# Substitutions in a minibinder against a bacterial DUF4376 domain-containing protein

Target sequence: MPYMLDGRQLRVGRPFKTSDGVSYSQLWSTQLTAEEKTAIGITYEADPAPFDSLYYTSPNTPRDVDEIKPILIKQQKDTAASMLYKTDWYVTRKAETDTAIPSAVTTFRAAVRTACTAREGEITAAANTAALETLMNTAPGQSGALTQWPEE

Starting minibinder: DHLVLQFIPMPGGEFELKSRSKNPSRAQRIAMYKEMKQSLEYYKEDGEDPQFIKNFERFVKDFEKLL

Folding the sequences together gives this model.
């Protein structure tokens, strides 16, 4: 990605033509000096600074926070569902045969739902993309982190 | 030796060849020929303009006569 000419990327190890039709052989990247490249109009564009594409479109351009929140909320719901899945059959059995759900299962399932609702509320309450990113990246259990999931 | 060859388009589908080698030896001309043959193959592979490829191929064949 590094070398550009007239708004297009040149392929290192491949020949190219300039807009006036001059052809340069495939050895151009190593055999042309920096000054020769500049005289032709070849520039080197460094890779952009790393950025998290969930929150940003470029290193300093945040996405609209209202586009991000639904994605993260869905992730919370998916995590909650994966935690509940193991015991869904107890709920079905209660419905079909009236057999009681063990109290430990009911307690854990309620804790998962409560944590999910709290995490969704915390995500919703973030004022902007930077605040949301900080919230989501705060280590579990630290001040300012999301409400923790219950342990099984 | 690694050479960058510059092919300047001229009227009639001809090219003026520029390189850094003054009065190239036969070994240098062979190296230049191999390099331009490889450029031709890359241009074909990359789907370059057919008329350019035809003109370039003609130049390469004519250069072979100078070896």
């Amino acid at each position: 990605m590094p070398y550009m000419l007239d708004g297009r990327q040149l392929r290192v190890g491949r020949p190219f033509k300039t807009s006036d039709g001059v052809s340069y052989s495939q050895l151009w990247s190593t055999q042309l000096t920096a000054e020769e490249k500049t005289a032709i109009g070849i520039t080197y564009e460094a890779d952009p600074a790393p950025f998290d594409s969930l929150y940003y479109t470029s290193p300093n351009t945040p996405r609209d926070v209202d586009e991000i929140k639904p994605i993260l909320i869905k992730q919370q719901k998916d995590t909650a569902a994966s935690m509940l899945y193991k015991t869904d059959w107890y709920v079905t059995r209660k419905a079909e045969t009236d057999t009681a759900i063990p109290s430990a299962v009911t307690t854990f399932r309620a804790a998962v739902r409560t944590a999910c609702t709290a995490r969704e509320g915390e995500i919703t309450a973030a004022a902007n993309t930077a605040a949301l990113e900080t919230l989501m990246n705060t280590a579990p259990g630290q001040s300012g982190a999301l409400t923790q999931w219950p342990e099984e | 030796d690694h050479l960058v060859l510059q092919f300047i388009p001229m009227p009639g589908g001809e090219f003026e060849l520029k390189s850094r080698s003054k009065n190239p030896s036969r070994a240098q001309r062979i190296a230049m020929y191999k390099e331009m043959k490889q450029s031709l193959e890359y241009y074909k592979e990359d789907g370059e303009d057919p008329q350019f490829i035809k003109n370039f191929e003609r130049f390469v064949k004519d250069f072979e006569k100078l070896l």

All structures and binding outcomes here are computational predictions, not measurements.

1. The first variant combines R20I and E45A. In the starting design, R20 hydrogen-bonds to the backbone of target Q31 and forms a salt bridge with target E36, while E45 pairs with target R14. Together the substitutions render the binder far less potent in the prediction, and the starting design remains the current lead. No reliable complex emerges. Removing two salt bridges at once is a plausible cause, though their costs cannot be separated here.

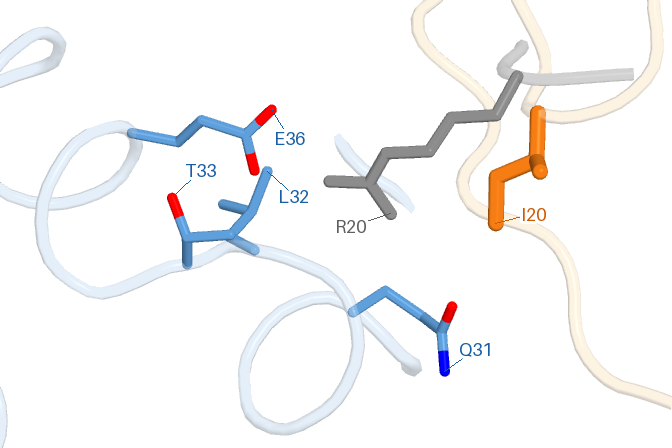
R20I near target Q31, L32, T33 and E36, with the old side chain gray, the new one orange and target residues blue. Dashes in these pictures mark polar contacts in a single prediction; a bond that most other predictions lack is treated as absent in the text.

2. Next come D46S and F52W. D46 makes salt bridges to target R11 and R14, and F52 rests against target K17. The pair weakens predicted affinity and is dropped. W52 reaches target S23 as well as K17, but S46 has no stable contact, and the bridge from binder E45 to R14 also disappears. Lost charge pairing probably outweighs anything the larger ring adds.

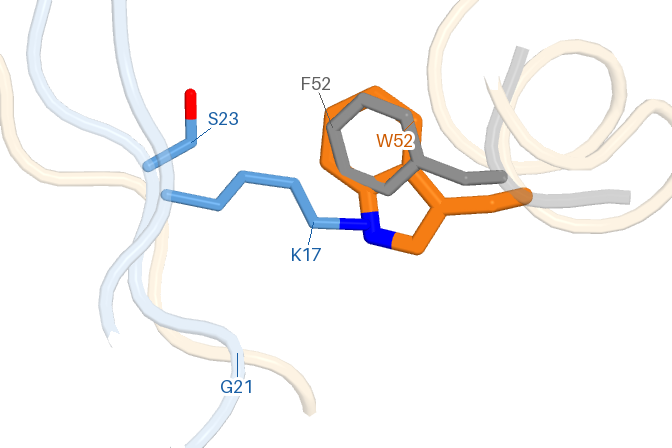
F52W with target K17, G21 and S23.

3. S39A is paired with D46E. S39 lies against target P15 and hydrogen-bonds to target Q26; D46 engages the two target arginines. Computed binding goes down, so neither is kept. E46 preserves both salt bridges, whereas A39 retains only the P15 contact. The missing hydroxyl is the more obvious suspect, although the longer acid could also contribute.

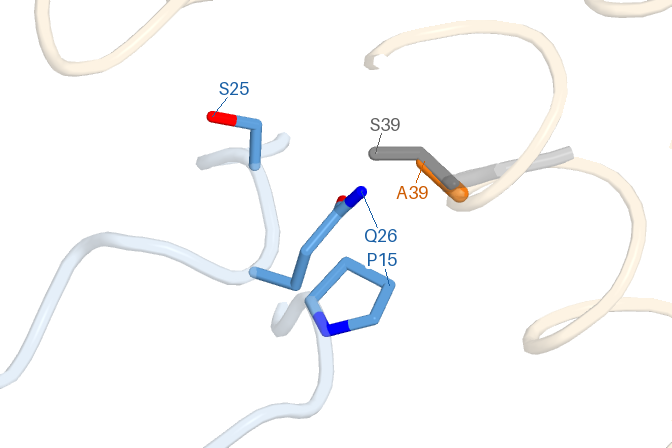
S39A with target P15, S25 and Q26.

4. Y43F removes the hydroxyl from a ring that sits against target P15 and K17, in a residue that hydrogen-bonds to target S23 and the F16 backbone. The predicted effect on affinity is beneficial, and this variant becomes the current lead. F43 gives up both hydrogen bonds but packs against all four residues, while the backbones of binder L3 and S39 gain bonds to target Q31 and Q26, respectively. Perhaps the hydroxyl's bonds did not repay the cost of taking it out of water, and the plain ring settles better.

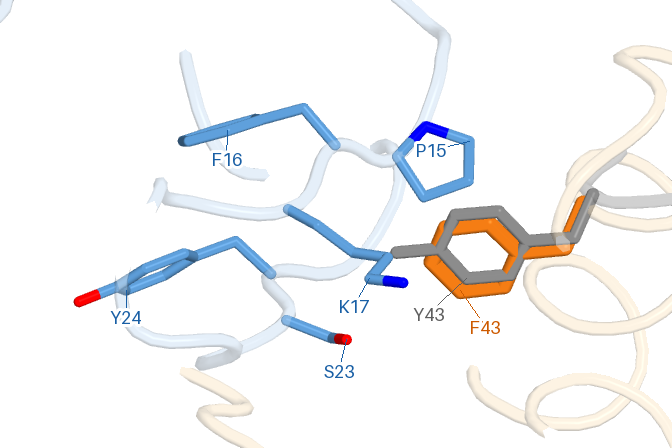
Y43F among target P15, F16, K17, S23 and Y24.

5. Q51E puts a charge on the binder's second helix, where Q51 has no persistent contact with the target. Were the binder to adopt it, the expected result would be a loss of binding, so Q51 stays. E51 makes no lasting contact either, and the contacts do not explain the decline.

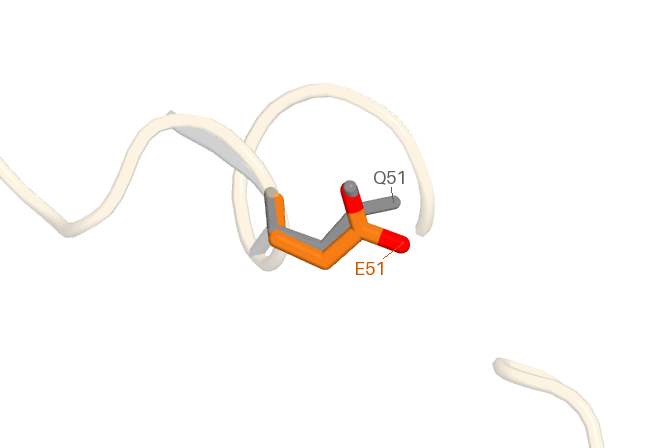
Q51E, with no target residue close enough to be drawn.

6. H2N alters the binder's N-terminal loop, where H2 only grazes target T30 and Q31. Predicted affinity stays about level with the current lead, which keeps its histidine. N2 packs against Q31, but this contact at the end of the chain seems to add little.

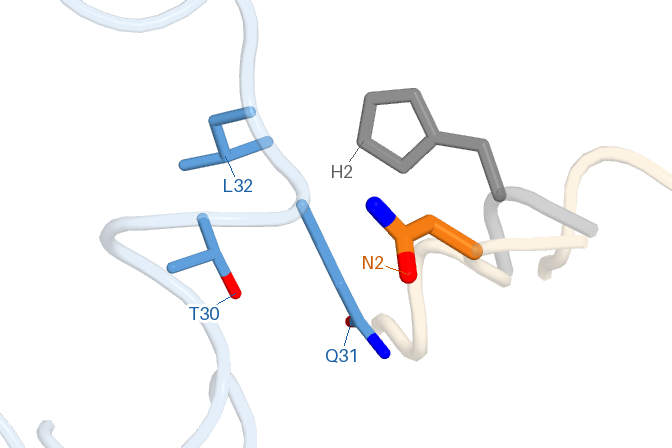
H2N beside target T30, Q31 and L32.

7. Q38E comes with D62N. Q38 leans on target Q26, while D62 has no regular partner on the target. The two render the binder less potent in the model and are set aside. E38 now hydrogen-bonds to Q26, binder F7 picks up target S25, and N62 stays out of the interface. These gains offer no explanation for the loss, and an added hydrogen bond evidently need not mean a better design.

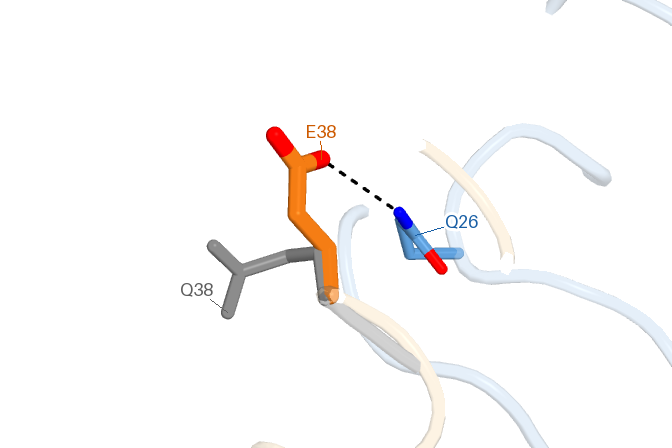
Q38E next to target Q26.

8. This variant carries L5S and E35L. L5 brushes target S23, Y24, S25 and Q31. E35, on the first helix, hydrogen-bonds to target S25, packs against S25 and L27, and bonds through its backbone to target Q26. Predicted affinity weakens sharply, and the current lead stands. The complex can no longer be modelled with confidence. Leucine cannot supply the glutamate's side-chain hydrogen bond, a likely liability, but L5S may share the blame.

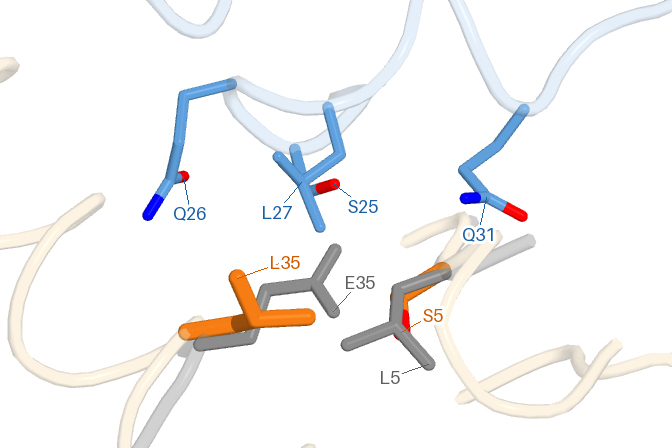
E35L and L5S with target S25, Q26, L27 and Q31.

9. V4L and S39T each add a carbon. V4 contacts target Q31 and L32; S39 touches target P15 and bonds to target Q26 through both side chain and backbone. Modelled binding goes up, and both substitutions enter the current lead. L4 keeps its packing and makes a backbone hydrogen bond to Q31 as binder L3 loses its own. T39 preserves all the serine's contacts. A slightly fuller fit with the hydroxyl intact may be the reason, but neither substitution can be credited alone.

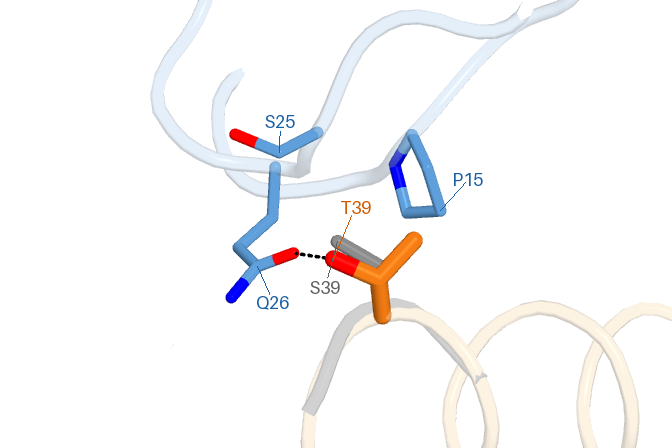
S39T with target P15, S25 and Q26.

10. E35A trims away the side chain that hydrogen-bonds to target S25 and lies along S25 and L27. The computed effect on affinity is detrimental, and E35 is retained. A35 holds only its backbone bond to target Q26, and binder T39 loses its own backbone bond to that residue. Binder L5 gains packing and a backbone bond to S25, apparently too little to replace the glutamate.

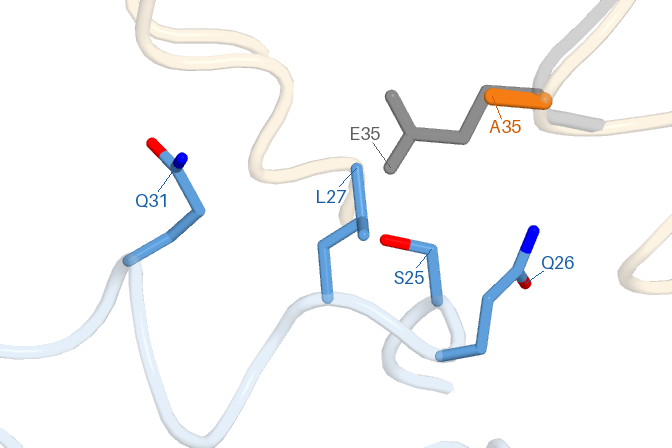
E35A with target S25, Q26, L27 and Q31.

11. E35D and Y42G shorten two residues of the first helix. E35 engages target S25, Q26 and L27, and Y42 covers target R14, P15 and Q26. Taking on both would, by prediction, bring a large loss of binding, so the current lead is unchanged. D35 still reaches S25 and L27 but loses the Q26 bond, G42 offers only a backbone bond to R14, and binder T39 shifts its bonding to the Q26 backbone. The shorter acid, the missing ring and glycine's tendency to loosen helices could all contribute.

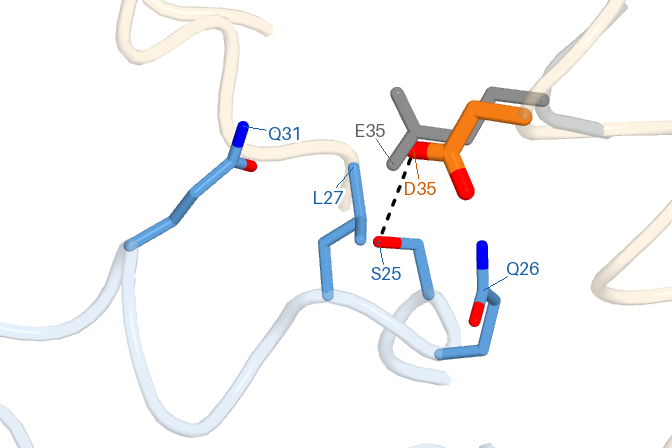
E35D with target S25, Q26, L27 and Q31.

12. E48K reverses the charge of a binder loop residue that forms a salt bridge with target K17. Predicted affinity is diminished relative to the current lead, and the substitution is discarded. K48 finds no steady partner, and binder F43 loses its packing on K17. Repulsion between the two lysines, in place of an attraction, is the natural reading.

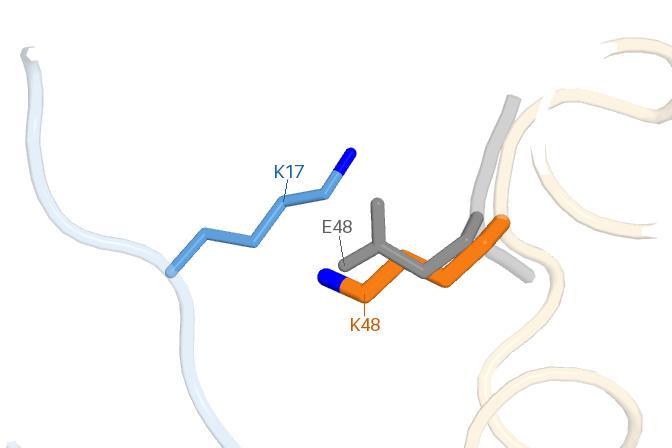
E48K and target K17.

13. E35D now appears alone, shortening by one methylene the glutamate that contacts target S25, Q26 and L27. It renders the binder far less potent in the calculation and is not kept. D35 retains just the hydrogen bond to S25, and binder L4 loses its backbone bond to target Q31. Charge alone is thus insufficient: glutamate's length probably lets it bond and pack at once. Aspartate costs more than alanine did, perhaps because it holds a charge in an awkward place. It could also account for the large loss in variant 11, leaving the cost of Y42G unknown.

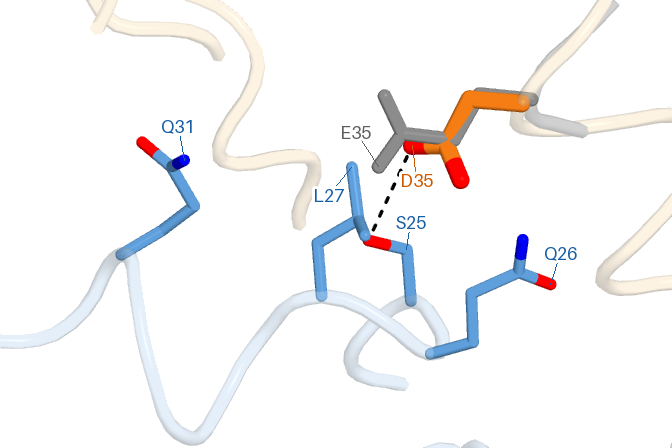
E35D alone, with target S25, Q26, L27 and Q31.

14. L3F is combined with E45Q. L3 skims target Q31, and E45 forms a salt bridge with target R14. Affinity is predicted to remain much as it is, and the current lead is kept. F3 only just reaches Q31, and Q45 has little contact with R14. Unless the two effects cancel, this bridge is dispensable, possibly because binder D46 also pairs with R14. That points toward R20I as the larger problem in variant 1.

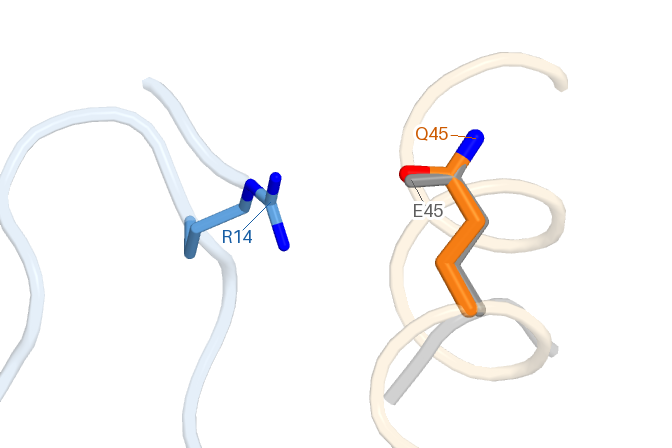
E45Q and target R14.

15. Q6M and T39I replace two polar side chains with nonpolar ones. Q6, in the binder's first strand, packs against and hydrogen-bonds to target Y24; T39 touches target P15 and bonds to target Q26. Predicted binding drops steeply, and both are rejected. M6 still lies on Y24 and I39 contacts target P15 and S25, but their hydrogen bonds are gone, as are the backbone bonds from binder L4 and E35. As with S39A, losing the hydroxyl at 39 accompanies a decline, although again a second substitution clouds the inference.

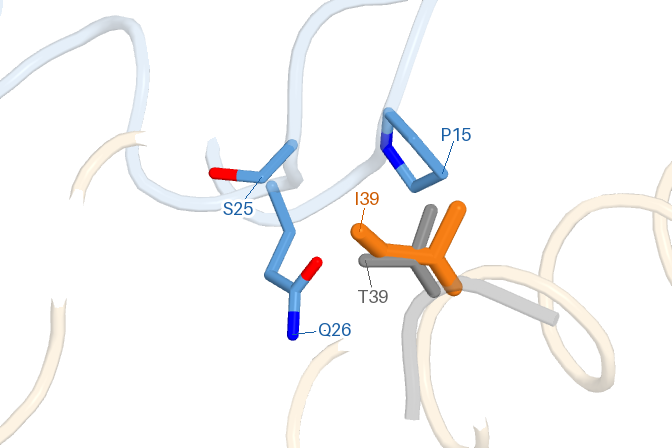
T39I with target P15, S25 and Q26.

16. H2N returns, this time with K18R. H2 makes glancing contact with target Q31, and K18, in the second strand, has no sustained target contact. The expected effect on affinity is favorable, and the variant becomes the current lead. N2 packs against Q31 and hydrogen-bonds to its backbone, while R18 remains without a partner. A few contacts lapse, including binder F43 on target K17. The new bond may help, but H2N alone was neutral in an earlier background, so the gain could also depend on K18R or the intervening substitutions.

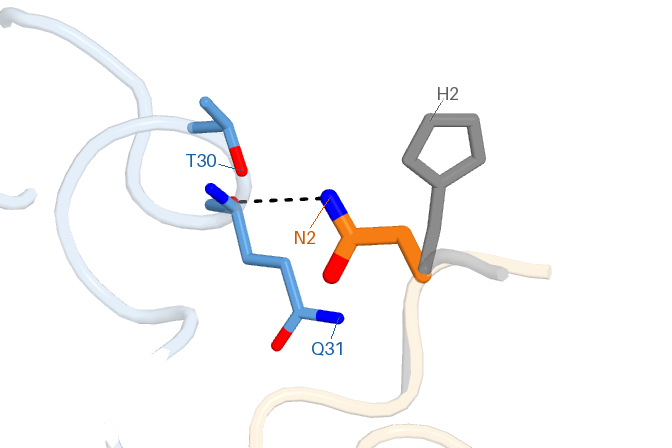
H2N beside target T30 and Q31.

17. Q6E is paired with R20Y. Q6 bonds to and packs against target Y24, and R20 links the target's Q31 backbone and E36. Adopting them is predicted to cause a large loss of binding, and the current lead stays. E6 keeps both interactions with Y24, whereas Y20 scarcely reaches Q31 and has no salt bridge. Binder N2 and L4 also lose their hydrogen bonds to Q31, despite some new packing elsewhere. The arginine probably helps organize this whole corner, consistent with variant 1, though it is never replaced alone.

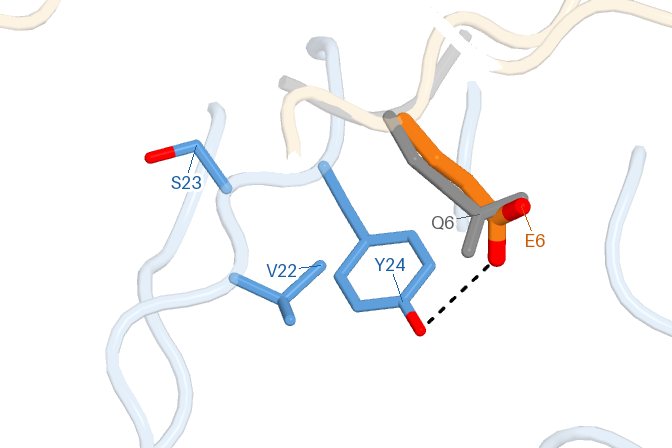
Q6E with target V22, S23 and Y24.

The best design carries H2N, V4L, K18R, S39T and Y43F. It has a confidently modelled interface and is predicted to bind far better than the starting design.

Final sequence: DNLLLQFIPMPGGEFELRSRSKNPSRAQRIAMYKEMKQTLEYFKEDGEDPQFIKNFERFVKDFEKLL

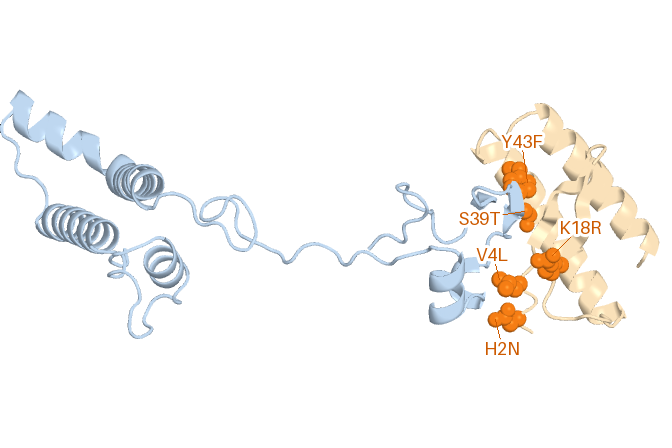
The final complex, with the target pale blue, the binder pale orange and side chains that differ from the start as orange spheres.

The predictions favor a binder that runs along the target's G21–S25 stretch, with binder L5 and F7 pairing backbone to backbone with S25 and S23, and a hydrogen-bonding side chain at position 6 against Y24. The first helix supplies the clearest preferences: glutamate at 35, long enough to bond to target S25 and pack on L27, and phenylalanine over tyrosine at 43, against target P15. Paired substitutions suggest a small hydroxyl-bearing residue at 39 for target Q26, and arginine at 20 for the target's Q31 backbone and E36. L4 and N2 suit the patch around target Q31, though neither has a demonstrated benefit alone.

The target's basic residues favor acidic partners, at binder 48 for K17 and probably at 46 for R11 and R14, while the charge at 45 looks optional. The predictions argue against shortening E35, placing a positive charge at 48, trading the polar side chains at 20 and 39 for hydrophobic ones, and assuming that a position outside the interface, such as 51, can be changed at no cost.